The target is a DUF930 domain-containing protein from Hyphomicrobiales.

Target sequence: MILTPSRIAQIVFAATLAATGSAAQAASHSDEQILKLAPNARMEQRCNARAMGVIGREHKGLRPDELVAYAYADTVINGGTIRAPGAAVRSGGKWYHLSYACQTADSGTEVKAFDYALGTVIPRAEWAEHFLVP

Starting minibinder: DIKKIVKRIRSKLFRIFQKILKSGDAGDIDALRSLRDELEEVYNEGEDILDDEFKENYYAYKEIADDYIQ

In silico complex, binder last:
């Protein structure tokens, strides 16, 4: 079973990949499990996954592997939209400031629109206070 | 500050859940059992201060881990 090459891996999260048709089934299984979450948690999970995927596609050399949506400020949830003005994203052992806005259908069943601004590296001295792990 | 403690616990639960999804997709049952134990430890850390939403999330995460382990 041959996986579609770059586009699905780049757009979809991620959990990837791993060689294959099982990867497609595994992504489908993880999607089913996420639907068991309450709406706000589901929305955050999908939007964080979208953020990491988009950042990885648009910033050569970054491979995001963790995101904390509320590191520097609470998220703001309005209907199907989540805004994360004080987020942080990890790549390559460094944390970066991040803000994003994510619009979803049906409170996290599908990402409709996504926008972000990637900031500077966060000094290691700030990590513990802001829930950022190495 | 109670708000900071809650955010710390929320962050821990979220990270553990991301690992549960990854380990479940990989079929790594030993990791799933370890993560389920870690999830419970984190829940117990904040049990007295968690609101209903955090409790609902914890139970959902645990159910998902149990489903993978089966």

Every structure and outcome here was computed, and none was measured.

The first round put lysine in place of the binder's Leu21 and methionine in place of Ile64, which I read as a loss for predicted binding. Leu21, on helix 1, had rested against target Ile34, and Ile64, on helix 3, against target Gln33 and Lys36. The variant could not be placed reliably, and neither mutation could be blamed alone. The starting design remained the reference, the best so far.

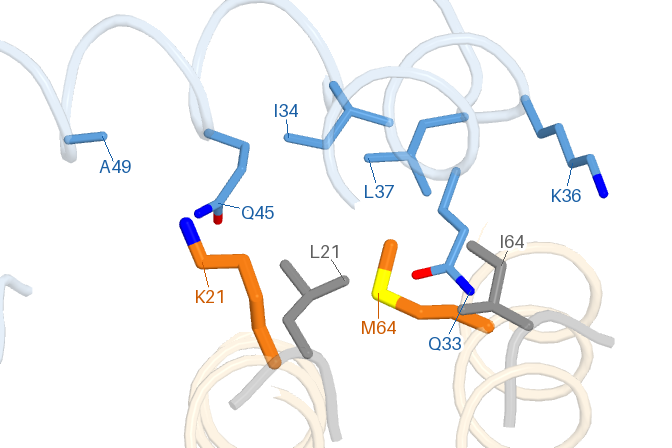
Lys21 and Met64 near target Gln33, Ile34 and Lys36, with old side chains gray, new ones orange and target residues blue. The close-ups each come from a single predicted structure, whose polar contacts are dashed; some don't hold up in repeat predictions, and the text doesn't count them.

With valines in place of Arg10 and Asp25, predicted affinity slipped. On helix 1, Arg10 had formed a salt bridge with target Glu44 and contacted Tyr70, while Asp25 had hydrogen-bonded to target Ser30. Valine's side chain can make neither kind of polar bond, but no trustworthy complex emerged to show what mattered.

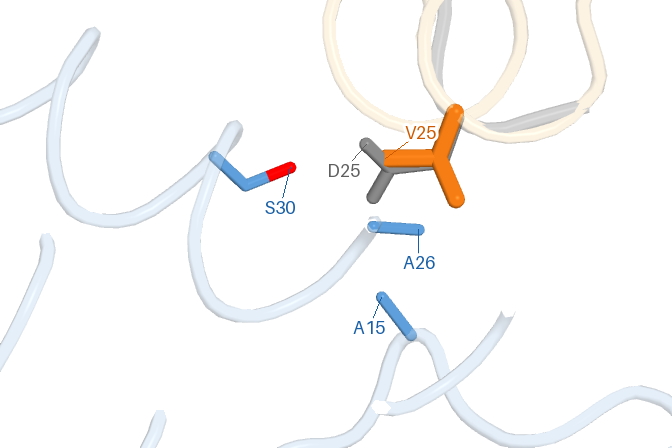
Valine in place of Asp25 near target Ser30, overlaid on the earlier design's pose.

When tyrosine replaced Leu21 and glutamine replaced Glu56, modelled binding declined. Glu56, on helix 3, had no steady partner then, so I suspected the ring was too bulky beside target Ile34, although the variant's placement was uncertain.

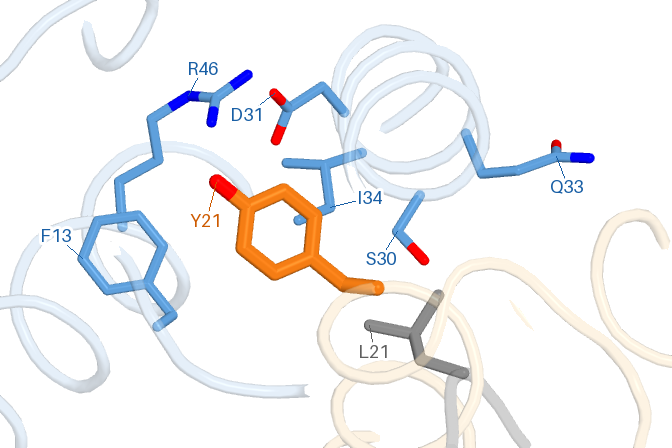
Tyrosine in place of Leu21 near target Ser30 and Ile34, overlaid on the earlier design's pose.

Glutamate in place of Ile5, with lysine in place of Arg10, was to my eye a large gain for predicted binding. Position 5 had no steady target contact before or after, and Lys10 gave up the arginine's hold on target Glu44 and Tyr70. Binder Lys4 and Ser11 also let go of target Glu129 and Tyr70, while binder Ala60 and Ile64 both picked up target Leu37. Perhaps loosening this end of helix 1 let helix 3 settle better. Both mutations entered the reference, their separate effects unknown.

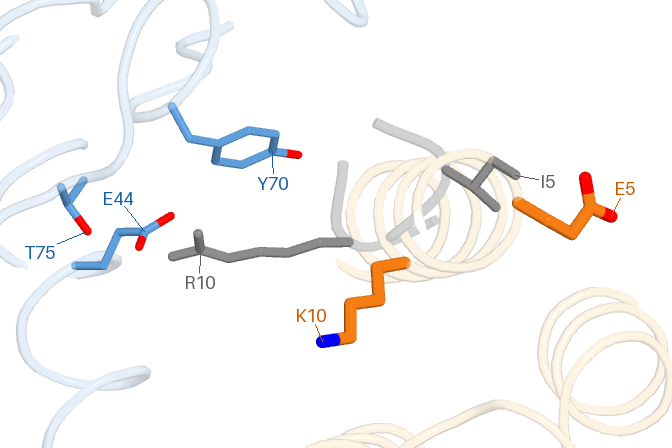
Glutamate and lysine in place of Ile5 and Arg10, with target Glu44 and Tyr70.

Where leucines stood in place of Asp25 and Ile64, computed affinity fell sharply, and the binding mode became uncertain. Asp25 had hydrogen-bonded to both the side chain and backbone of target Ser30, and Ile64 had fitted against target Gln33, Lys36 and Leu37. Either the lost polarity or the altered branching could have been responsible.

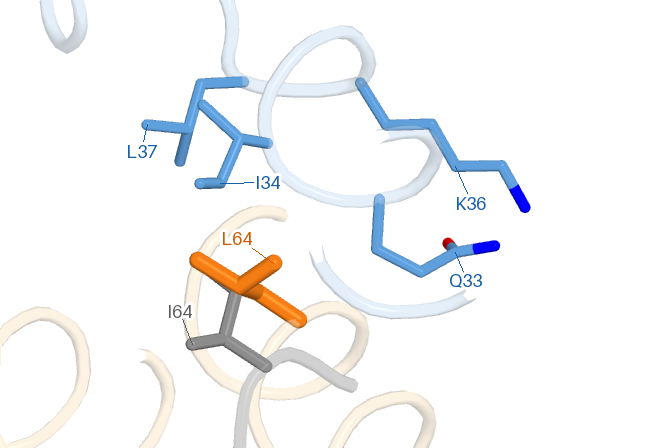
Leucine in place of Ile64, with target Gln33, Lys36 and Leu37.

Once isoleucine took the place of Arg15 on helix 1, predicted binding declined steeply. Both side chains lay against target Val133, so the contacts did not explain the drop.

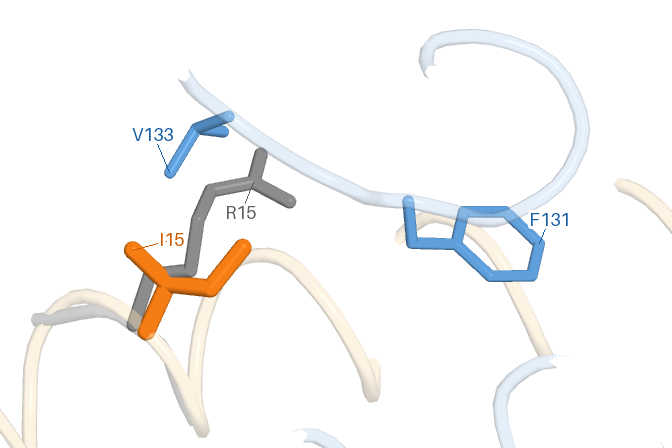
Isoleucine in place of Arg15, with target Phe131 and Val133.

Threonine in place of Leu21 was, as I saw it, a large loss for modelled binding. The leucine had covered target Ser30 and Ile34, and this mutation alone left the binder without a dependable position. Threonine was probably too short and polar to cover the isoleucine.

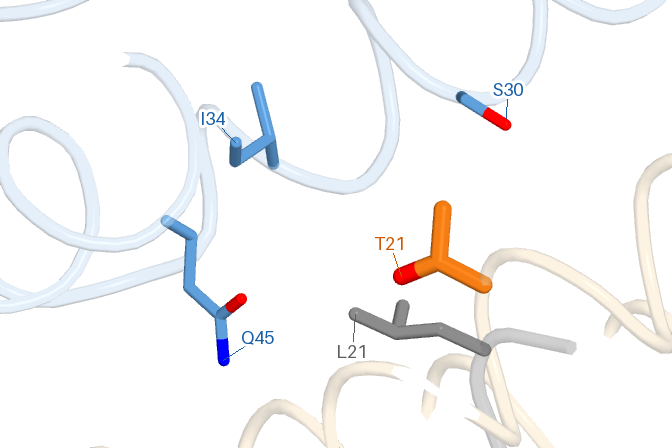
Threonine in place of Leu21, with target Ser30 and Ile34.

With asparagine in place of Leu21 and glutamate in place of Lys22, expected affinity plunged. No convincing complex was found. A polar group again replaced the leucine beside target Ile34, and although Lys22 had only grazed target Asp65, reversing its charge may have added repulsion.

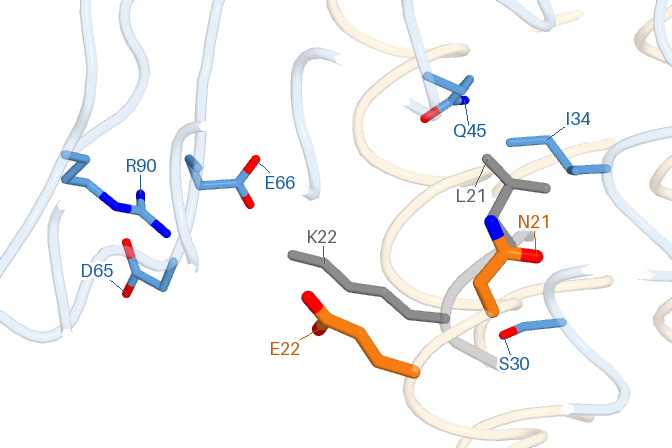
Asparagine and glutamate in place of Leu21 and Lys22, with target Ile34 and Asp65.

When glutamine was introduced in place of Glu63 on helix 3, predicted binding weakened greatly. The glutamate had lain against target Lys36, whereas the glutamine found no lasting partner. The two are nearly the same size, which suggested that the negative charge mattered near that lysine.

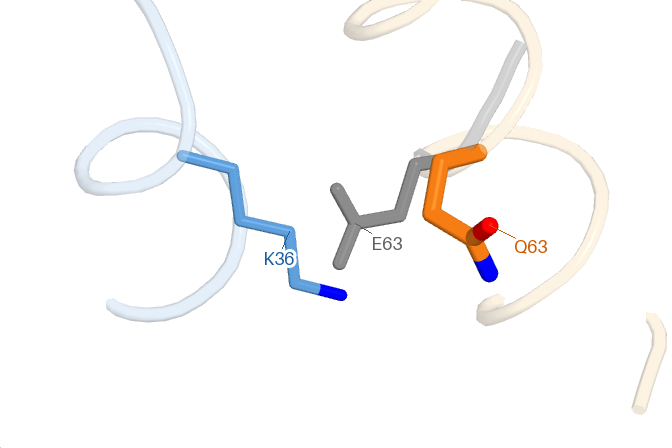
Glutamine in place of Glu63, with target Lys36.

I counted the next round, glycine in place of Ala60 on helix 3, as a gain for predicted binding. The alanine had sat against target Leu37, which the glycine scarcely reached. Elsewhere, binder Glu56 met target Ala38, Lys4 met target Phe131, and Lys7 hydrogen-bonded to the backbone of target Ala71. Glycine usually costs helix stability, but removing the methyl may have allowed closer seating. Gly60 joined the reference.

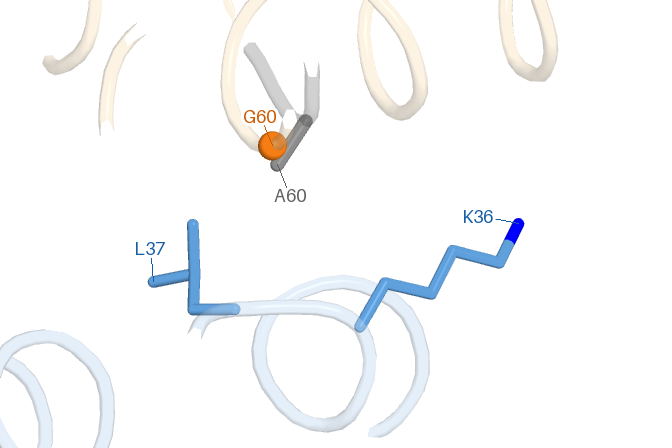
Glycine in place of Ala60, with target Lys36 and Leu37.

Where asparagine replaced Leu21 and leucine replaced Gly60, computed affinity dropped far below the reference. The variant had no reliable placement. It may have uncovered target Ile34, crowded target Leu37, or both.

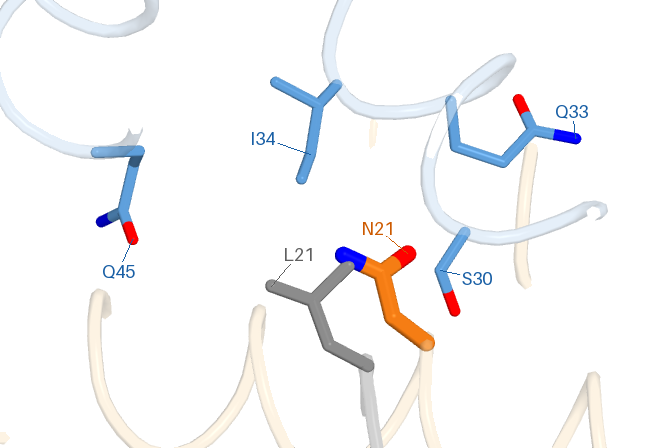
Asparagine in place of Leu21, with target Ser30, Gln33 and Ile34.

When histidine went in place of Glu56, modelled binding declined sharply. The histidine only brushed target Ala38, where the glutamate had rested. Binder Glu63 lost target Lys36 and Lys4 lost target Phe131, although Tyr68 gained target His29. I took this to mean that the whole binder had shifted a little.

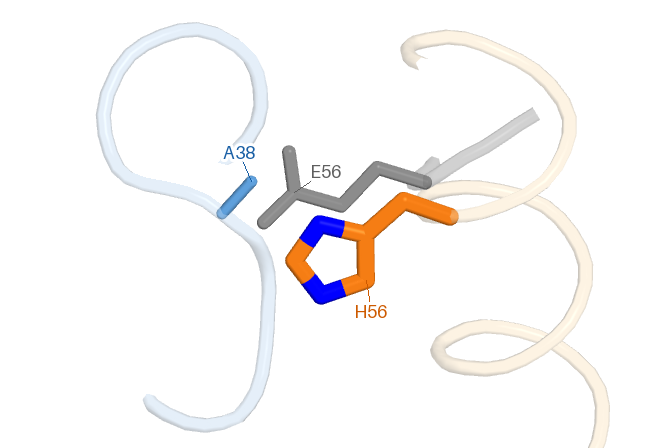
Histidine in place of Glu56, with target Ala38.

Isoleucine in place of Arg8, with glutamine in place of Tyr68, amounted to a large loss for predicted binding. Ile8, on helix 1, still touched target Phe131. Gln68, on helix 3, stayed against target Gln33 and hydrogen-bonded to it, but lacked the tyrosine's bond to target Ser30. Target Tyr70 also passed from binder Lys7 to Ser11. The cost could not be assigned to either mutation.

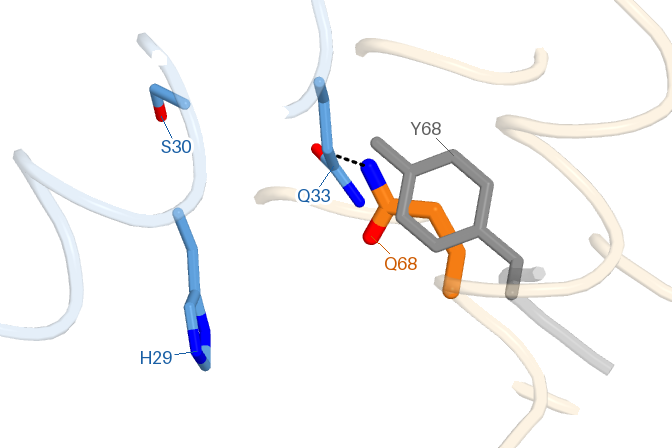
Glutamine in place of Tyr68, with target His29, Ser30 and Gln33.

With leucine in place of Lys7 on helix 1, predicted affinity was roughly preserved. The lysine had bonded to the backbone of target Tyr70 and Ala71 and leaned on Tyr70 and Phe131, whereas the leucine lay against target Ala73 and Asp74. Binder Lys10 may have compensated by reaching target Tyr70 and forming a salt bridge with Asp74. The reference kept Lys7.

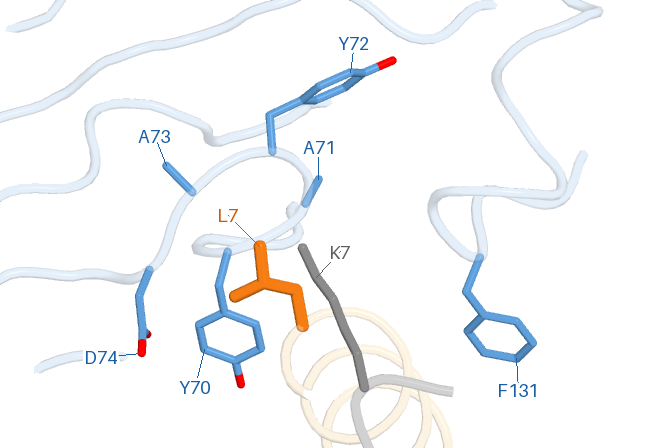
Leucine in place of Lys7, with target Tyr70 through Asp74 and Phe131.

When tyrosine replaced Phe17 and leucine replaced Ile69, computed binding fell steeply, and the model gave no credible arrangement. Phe17, on helix 1, had nestled against target Leu37 and Gln45, while Ile69, on helix 3, had no steady contact, making position 17 the likelier cause.

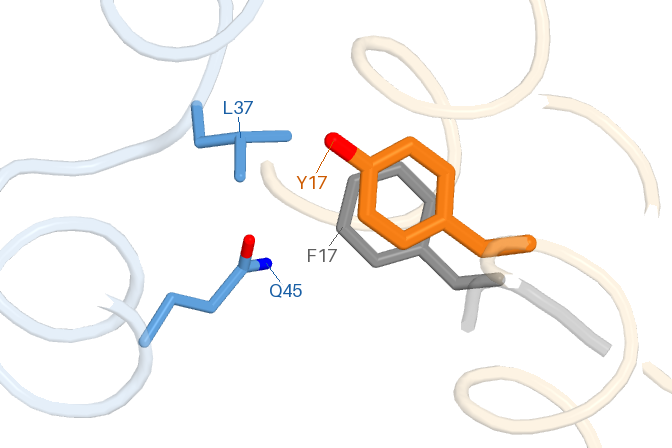
Tyrosine in place of Phe17 in the double mutant, with target Leu37 and Gln45.

Tyrosine in place of Phe17 on its own was, by my reading, also a large loss for predicted binding. The ring kept both target neighbours and added a hydrogen bond to Gln45. However, binder Leu21 came away from target Ile34, and Lys7 lost its bonds to the target backbone. Accommodating the hydroxyl seemed to displace helix 1, at a cost that new polar contacts did not repay.

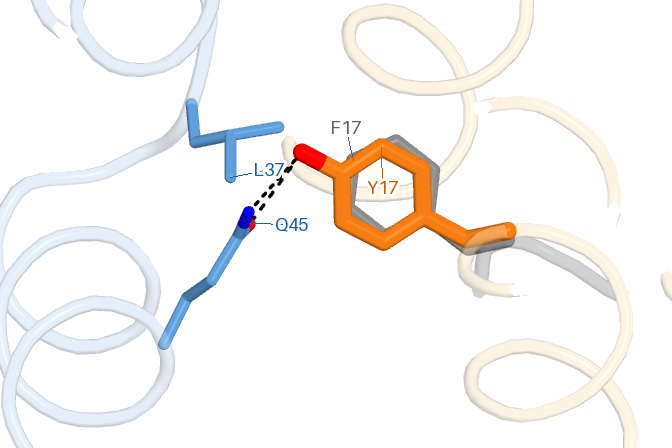
Tyrosine alone in place of Phe17, with target Leu37 and Gln45.

Where histidine stood in place of Asp25, expected affinity slipped. The hydrogen bonds to target Ser30 gave way to a glancing touch, and binder Leu21 again left target Ile34. New contacts from binder Gln18 and Lys22 to target Glu66 and Asp65 apparently did not make up the difference.

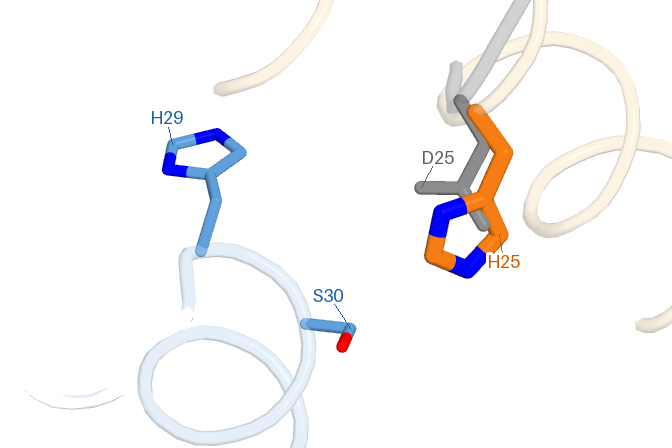
Histidine in place of Asp25, with target His29 and Ser30.

The best design overall carried Glu5, Lys10 and Gly60. It had a confidently modelled interface and was predicted to bind far better than the start.

Final sequence: DIKKEVKRIKSKLFRIFQKILKSGDAGDIDALRSLRDELEEVYNEGEDILDDEFKENYYGYKEIADDYIQ

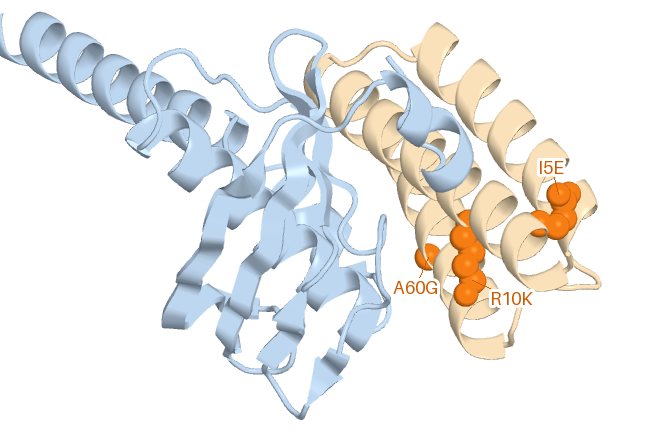
The final complex, with the target pale blue, the binder pale orange and the mutations at positions 5, 10 and 60 marked by orange spheres.

The predictions favored a binder that covered target Ile34 and Leu37 with well-fitted hydrophobic side chains: leucine at 21 and phenylalanine at 17, supported by Ile64 and the untested Tyr61. Around that patch they favored aspartate at 25 for target Ser30, glutamate at 63 for target Lys36, and glutamate at 56 beside target Ala38. Arginine was preferred to isoleucine at 15, near target Phe131 and Val133, and glycine to alanine at 60. Binder Arg8 and Tyr68 also lined the interface, but were only tested together. Position 7 tolerated leucine, and the salt bridge to target Glu44 was dispensable. The models argued against short polar residues at 21, a hydroxyl on the ring at 17, and giving up the acids at 25, 56 or 63, even when new contacts appeared in exchange.